Scientist: The target is the prophage CP4-57 regulatory protein AlpA from Paenibacillus: MKFSITKCTELAHEARGEVGECILSLIDEIRILREQVAASPSYPKLVGSAEVSEILGIDRRNMHHKRKTKGFPDPVLVIKSGPLWIEDAIIEFRDESDDRRRKDEDK

The starting design is an antibody Fv, numbered sequentially along its heavy chain (HC) and light chain (LC): VH: DVQLVESGGGLVQPGGSRKLSCAASGFTFSRRNMHWVRQAPEMGLEWVAYINADGSEIYYGDTVKGRFTISRDNPKNTLFLQMTSLRSEDTAMYYCARQYFRSSPFRASFKYWGQGTSVTVSS VL: NIMLTQSPSSLAVSAGERVTMSCKSTQSLLNPFVGLNYLAWYQQKPGQSPKLLIYWASTRHSGVPDRFTGSGSGTDFTLTINSVQPEDLAVYYCHQSYGRPTFGGGTKLEIK

Predicted complex (target, then binder):
Amino acid sequence: MKFSITKCTELAHEARGEVGECILSLIDEIRILREQVAASPSYPKLVGSAEVSEILGIDRRNMHHKRKTKGFPDPVLVIKSGPLWIEDAIIEFRDESDDRRRKDEDK
Amino acid sequence: DVQLVESGGGLVQPGGSRKLSCAASGFTFSRRNMHWVRQAPEMGLEWVAYINADGSEIYYGDTVKGRFTISRDNPKNTLFLQMTSLRSEDTAMYYCARQYFRSSPFRASFKYWGQGTSVTVSS
Amino acid sequence: NIMLTQSPSSLAVSAGERVTMSCKSTQSLLNPFVGLNYLAWYQQKPGQSPKLLIYWASTRHSGVPDRFTGSGSGTDFTLTINSVQPEDLAVYYCHQSYGRPTFGGGTKLEIK
């Protein structure tokens, strides 16, 4: 059975008594643990210049100019092979650019 | 232009129910994690609920857990908040907010906010 | 929950002055693996909804004037407005997304 807060809560009420209370307690512990995991630091996906150019749909030779665009994300790390960005920041930048282009074309 | 438009607020008696809606436009709603955030008069902001893009991951603030249900209808670009067992302390302006980044879980700021819809719980 | 304490609760300055306000967290907001702090700043003008200013503690959101600067790391964060303008009249909120989202109580900025 896939875990479902809603379904398990319904089952807890049907069971009643000590069994019902045990199920509700387990649901609360799972909720707490899930929130603790969500709160823990994680490794965001990092991408280099090659991956950035693929995400943006541009030639790698244009990366230098593209990085000068207003609002282009800063890298979070710079290693010997080059800068690294958070992938989600690059995707957000792409999606913002796509939204502006679509709006301009509709005019 | 990204727009978030809340509706469904109003005056309600304690113990009552109310369903808020948030109509989204100007972005791909089905790819974005969404939140409800509320602000009581003369008080600060309180996060209420979170739902990820496909609705598979949901979290609630402690003060509303068990009474409120967040949901979304992606084909209709609409976010919902079903409120039940309303109390006077639920009186607030309710905003829907779009999370900055697409990733889950919620490790981002709220990039866009609606104008809010007011809920008043009074006897 | 991670609590955020903002100070001062209010302040009044003349246009053109430099303003700083503080946000302190009960727990570190730093992701040590990538060096990012999950702290944001919002501006709420009278009668309006909040507007994002700064995310990741120090990254300006697109369109935010460069007079707004976020700084700090770990548990102590600062929003600075280098030369306050009349339109900066607002309440400023900090917000953490390290865990379950919480907000500071706000700092009200008035222009004399």

How does it sit?

Colleague: The structures and the changes in binding discussed here are all computed, not measured. HC R32, R98 and K111 form salt bridges with an acidic target helix carrying E92, D95 and E96, while HC Y100 and F101 rest against it. Further along CDR-H3, HC P105 and R107 reach the target around A38. The LC covers target loop residues P41 to P44, along with V76 and I86.

Scientist: Does HC R32T/F101D with LC Y98R bring about stronger binding than the starting design?

Colleague: No, predicted binding weakens sharply, and the start remains the parent sequence. The mutant has no reliable pose, so I can only reason from the old contacts. HC R32 paired with target E92 and D95, HC F101 lay against D88, A89 and E92, and LC Y98 against P41. Removing a positive charge and adding a negative one beside that acidic helix plausibly causes repulsion, though no substitution is tested alone.

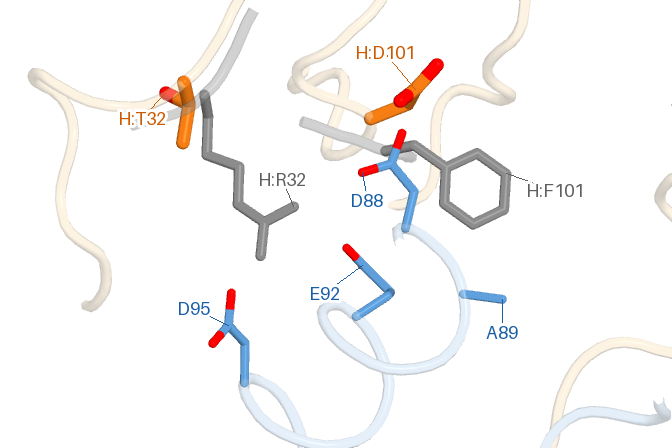
HC F101D/R32T laid onto the earlier pose near target D88, A89, E92 and D95, with old side chains gray, new ones orange and target residues blue. Each close-up shows one of several predicted models, with close polar atoms joined by dashes; a bond that most other predictions lack is treated as absent in the text.

Scientist: Could HC T28Y/R107K weaken the interaction?

Colleague: Unlikely; it should strengthen it, and this mutant becomes the parent sequence. HC T28 in CDR-H1 had no lasting contact, whereas tyrosine lies against target D98, D99 and R102 and makes a backbone hydrogen bond with D99. Neighboring HC F27 and R31 gain contacts too. HC K107 keeps the hydrogen bond to the target's A38 backbone but drops the one to S40. The wider CDR-H1 footprint seems the likelier cause, but the substitutions came together.

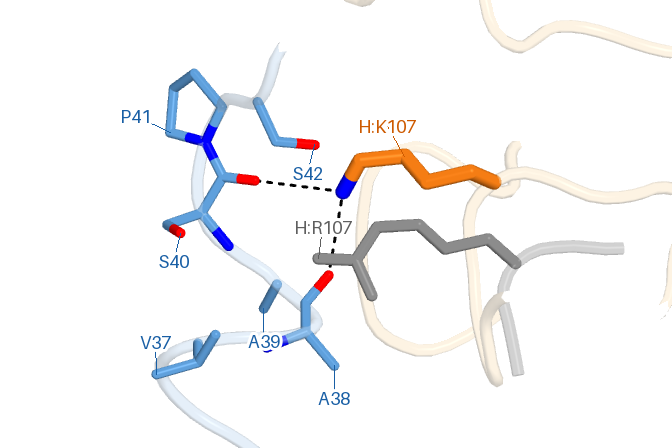
HC R107K beside target V37 through S42.

Scientist: Will HC F27L with LC L36I let the binder engage more strongly?

Colleague: No, it is expected to bind about as strongly, so neither is kept. HC L27 only grazes target D99 and R102, which phenylalanine contacted, while LC I36 meets target I86 as leucine did. A new hydrogen bond from HC Y112 to target E96 may offset the loss.

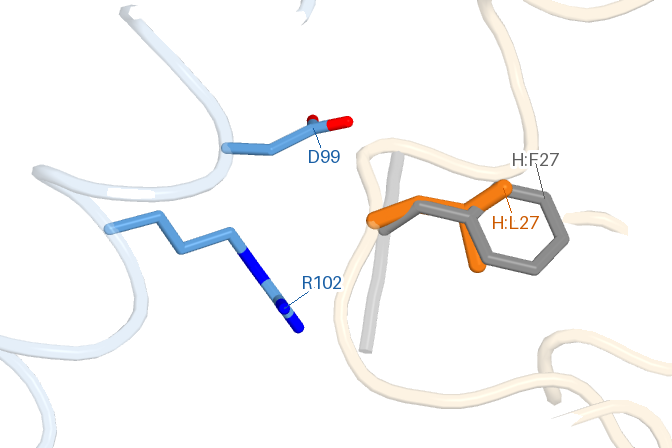
HC F27L near target D99 and R102.

Scientist: Does HC F101H give stronger binding?

Colleague: No; predicted binding matches the parent sequence, which stays. Histidine lies against the same target residues, D88, A89 and E92, suggesting that a more polar ring serves equally well at this CDR-H3 position.

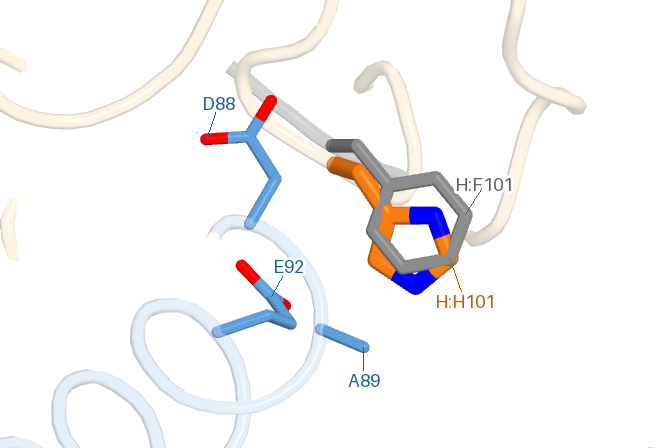
HC F101H beside target D88, A89 and E92.

Scientist: Could HC F106V with LC F33W/V34I weaken the interaction?

Colleague: Yes, it likely does, and the mutant is dropped. HC F106 in CDR-H3 covered target E35, A38 and A39, where valine makes no stable contact. In CDR-L1, W33 keeps target Y43 but loses S42, and I34 keeps P44 but loses L46. Packing thins on both chains, so the cost can't be pinned on one substitution.

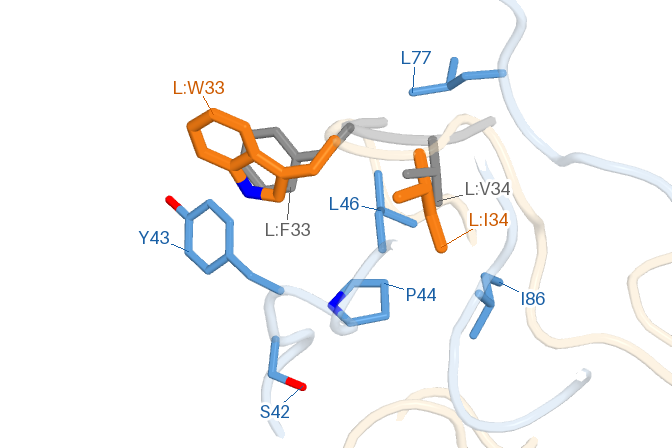
LC V34I/F33W near target S42, Y43, P44, L46, L77 and I86.

Scientist: Will HC F106R let it engage more strongly?

Colleague: No, less strongly in the model, so phenylalanine stays. Arginine might seem a match for target E35, but it forms no salt bridge there and merely brushes A38 and A39. HC P105 also loses target A38. Those small alanines probably suit a flat hydrophobic ring better than a flexible, charged chain.

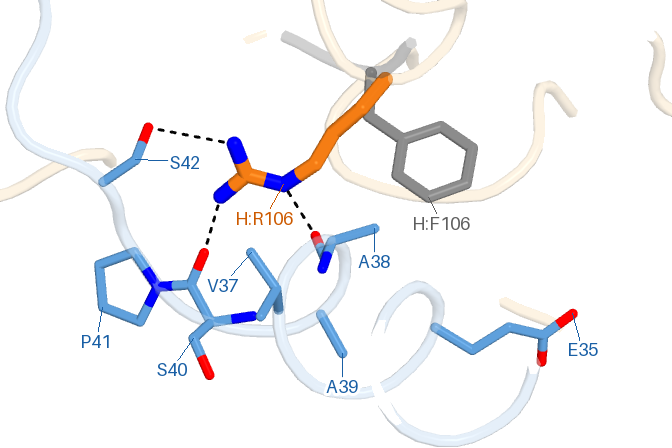
HC F106R near target E35 and V37 through S42.

Scientist: Does HC R98N bring about stronger binding?

Colleague: No; computed binding is about level, and it isn't adopted. Asparagine, at the base of CDR-H3, gives up the salt bridges to target E92 and E96. Exposed salt bridges often contribute little because water competes for the charges, and HC F101 gains a backbone hydrogen bond with target E92, which may compensate.

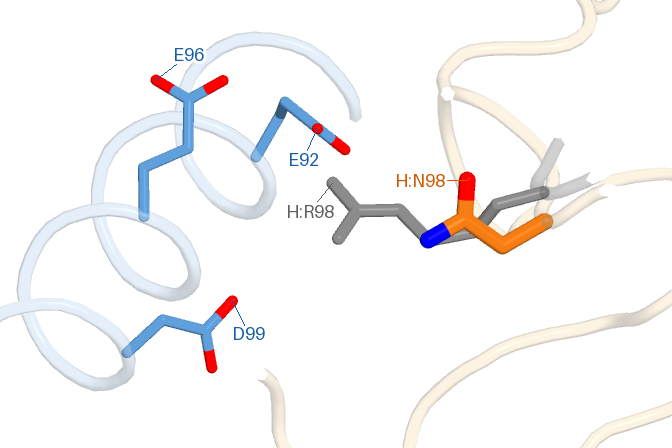
HC R98N near target E92, E96 and D99.

Scientist: Could HC P105S weaken the interaction?

Colleague: Unlikely; it should stay similar, and the parent sequence stands. Serine hardly reaches target A38, where proline rested, but HC Y59 picks up that residue and HC K65 pairs with target E35. The proline's own contact appears replaceable.

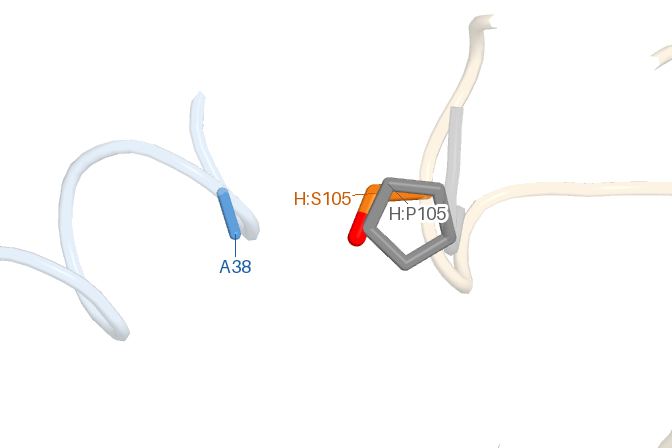
HC P105S near target A38.

Scientist: Will HC R98K with LC N31K let it engage more strongly?

Colleague: No, it is predicted to engage less strongly and is set aside. HC K98 keeps target E92 but loses E96. LC N31 hydrogen-bonded to the target's S42 backbone, whereas lysine only skims S40 to S42. Since asparagine was tolerated at HC 98, I suspect the LC lysine, which brings a charge to an uncharged stretch, but that is an inference.

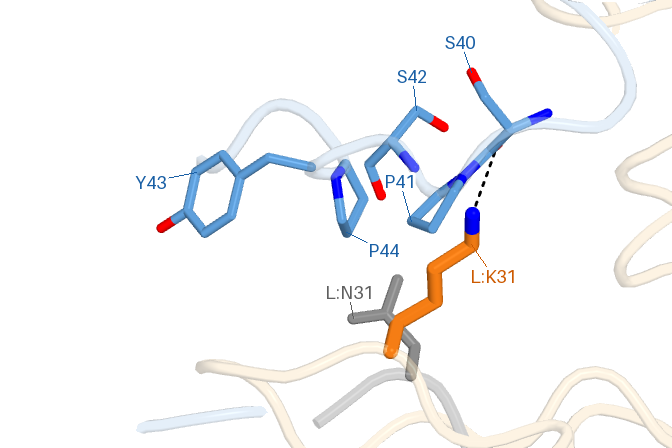
LC N31K beside target S40 through P44.

Scientist: Does HC K107L with LC V34D/L36A give stronger binding?

Colleague: No, predicted binding falls steeply, with no dependable pose, and nothing is carried forward. In the parent sequence, HC K107 hydrogen-bonds to the target's A38 backbone, which a leucine side chain cannot do. LC V34 touches target P44 and L46, and LC L36 touches I86. Putting a charge on that hydrophobic patch while trimming the leucine could add to the damage.

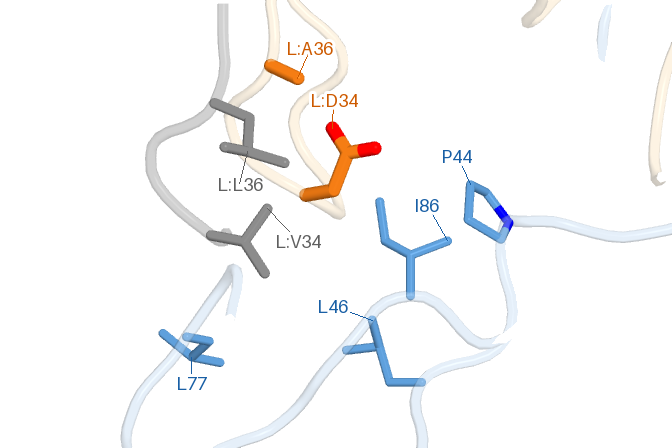
LC V34D/L36A with target P44, L46, L77 and I86.

Scientist: Could HC Y100L with LC R100F weaken the interaction?

Colleague: Yes, it probably does, so both are left out. HC L100 scarcely meets target E92, which the tyrosine lay against, and LC F100 in CDR-L3 cannot keep arginine's salt bridge to target E35. Both put purely hydrophobic side chains near carboxylates, and either could be responsible.

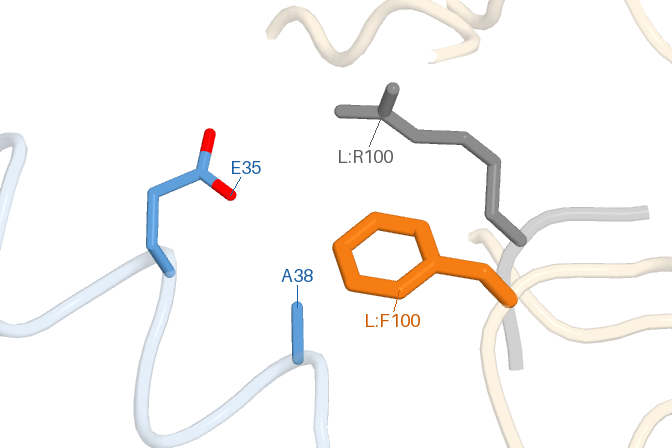
LC R100F near target E35 and A38.

Scientist: Will HC F106G let it engage more strongly?

Colleague: No, less strongly by prediction, and the parent sequence is unchanged. Glycine leaves target E35, A38 and A39 without the ring, and HC P105 and LC L36 lose packing too. Taken with the valine and arginine mutants, this suggests phenylalanine both covers that helix and steadies its own loop.

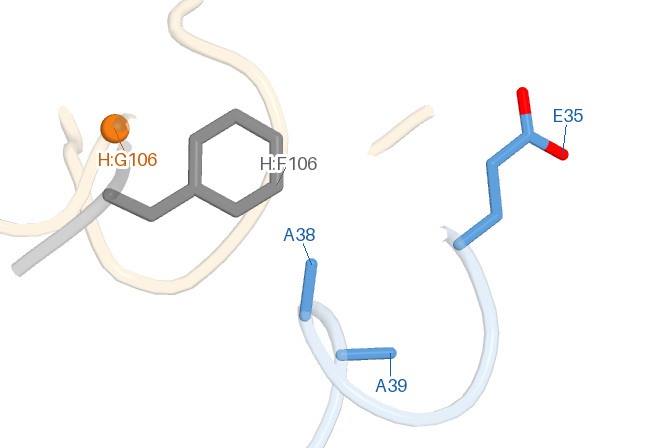
HC F106G near target E35, A38 and A39.

Scientist: Does HC F27L/Y59H with LC N31Q bring about stronger binding?

Colleague: Yes, stronger binding is predicted, and this becomes the parent sequence. HC H59 in CDR-H2 keeps target R34 and E35 and adds R31, while nearby HC G55 and S56 gain backbone hydrogen bonds with target T6 and R34. LC Q31, longer but still neutral, shifts its backbone hydrogen bond from target S42 to P41 and lies along S42 to P44. HC L27 again has little contact, so the other substitutions are likelier contributors, though neither is isolated.

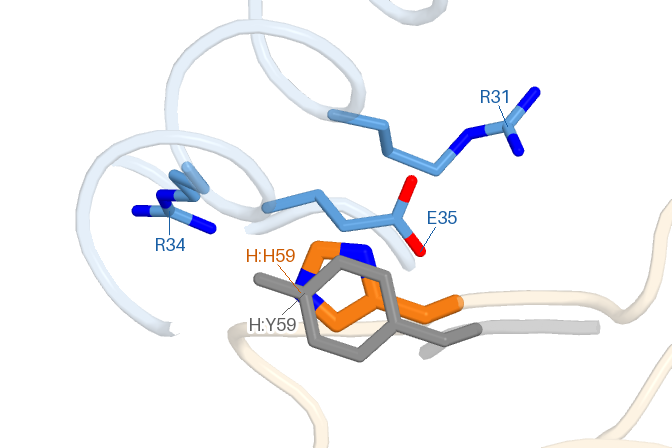
HC Y59H beside target R31, R34 and E35.

Scientist: Could HC G26V with LC F33G weaken the interaction?

Colleague: Yes, it likely weakens it a great deal, and the mutant is discarded. LC F33 lay against target Y43 and L77, and glycine retains only a faint contact with Y43. HC 26 is marginal to the interface either way, but CDR-H1 contacts rearrange: HC Y28 loses target D99 and R102 as HC L27 takes up D98 and D99. The missing ring, the disturbed loop or both could explain it.

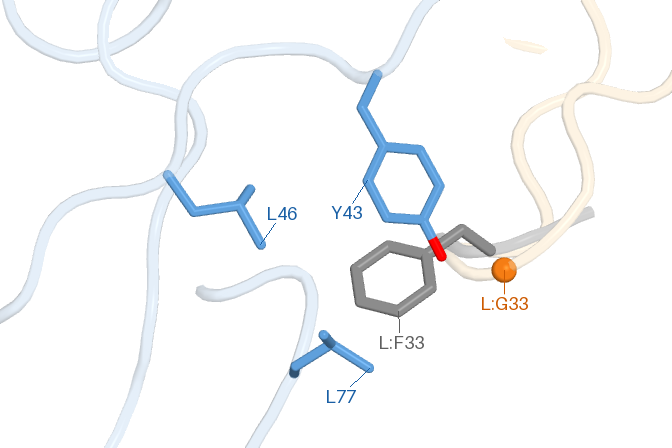
LC F33G near target Y43, L46 and L77.

Scientist: Will HC S56P with LC R100E let it engage more strongly?

Colleague: No, modelled binding is weaker, so neither is retained. HC S56 touched target S4 and made backbone hydrogen bonds with I5 and R34. Proline, which lacks a backbone NH, holds none of these, and neighboring CDR-H2 contacts go too. LC E100 loses the salt bridge to target E35, whose charge it now shares. Either change could be costly.

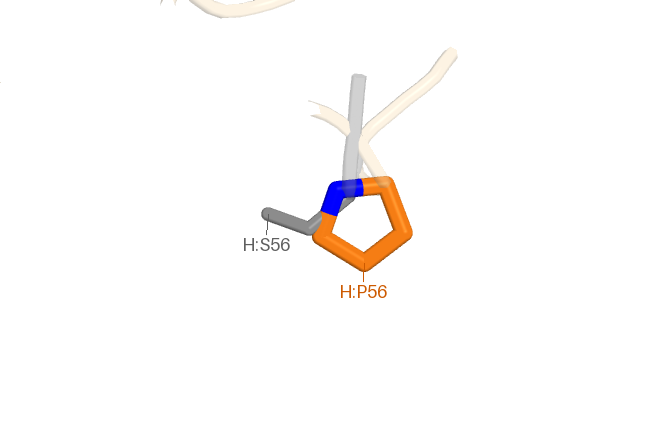
HC S56P with the old binder laid onto the new pose, and no target residue close enough to draw.

Scientist: Does HC A108T give stronger binding?

Colleague: Yes, the prediction is stronger, and it joins the parent sequence. Neither alanine nor threonine at this CDR-H3 position makes a lasting target contact, and HC F101 even loses target E92. The contacts don't explain the gain.

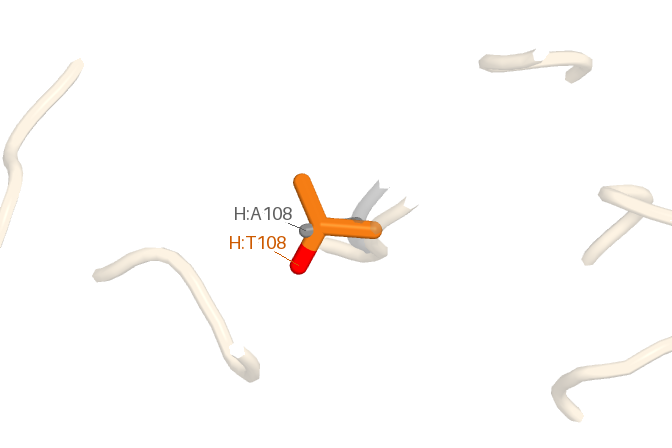
HC A108T, with no target residue close enough to draw.

Scientist: Which design comes out best overall?

Colleague: The one carrying HC F27L/T28Y/Y59H/R107K/A108T and LC N31Q, which has a confidently modelled interface and is predicted to bind far better than the start: VH: DVQLVESGGGLVQPGGSRKLSCAASGLYFSRRNMHWVRQAPEMGLEWVAYINADGSEIHYGDTVKGRFTISRDNPKNTLFLQMTSLRSEDTAMYYCARQYFRSSPFKTSFKYWGQGTSVTVSS VL: NIMLTQSPSSLAVSAGERVTMSCKSTQSLLQPFVGLNYLAWYQQKPGQSPKLLIYWASTRHSGVPDRFTGSGSGTDFTLTINSVQPEDLAVYYCHQSYGRPTFGGGTKLEIK

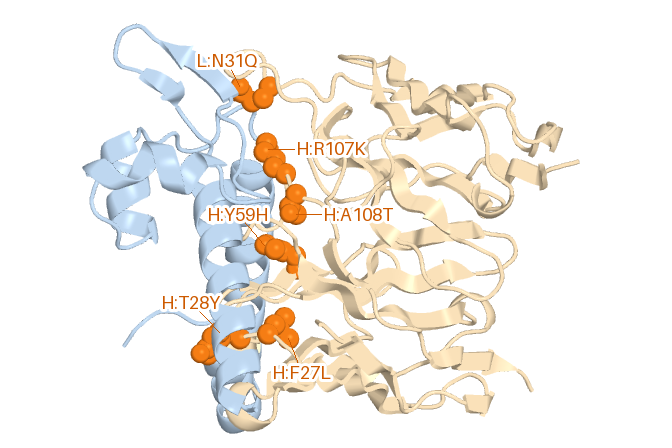
The final complex, with the target pale blue, the binder pale orange and side chains that differ from the start as orange spheres.

Scientist: What does this target want from a binder?

Colleague: The predictions favor a phenylalanine at HC 106 over target E35, A38 and A39, the clearest single-position preference. Evidence from combined substitutions favors tyrosine at HC 28 against target D98, D99 and R102, histidine at HC 59, and a CDR-H2 backbone free to hydrogen-bond with target I5 and T6. On the LC, it favors neutral glutamine at 31, an aromatic ring at 33 and hydrophobic side chains at 34 and 36, covering target Y43, P44, L46 and I86.

Positive residues suit the acidic surfaces, including LC R100 opposite target E35, although HC R98 is replaceable. HC 101 accepts histidine, HC 105 accepts serine, and threonine is preferred at HC 108 for reasons unclear. The predictions argue against acids facing target acids or the hydrophobic patch, proline at HC 56, and stripping the rings from HC 106 or LC 33.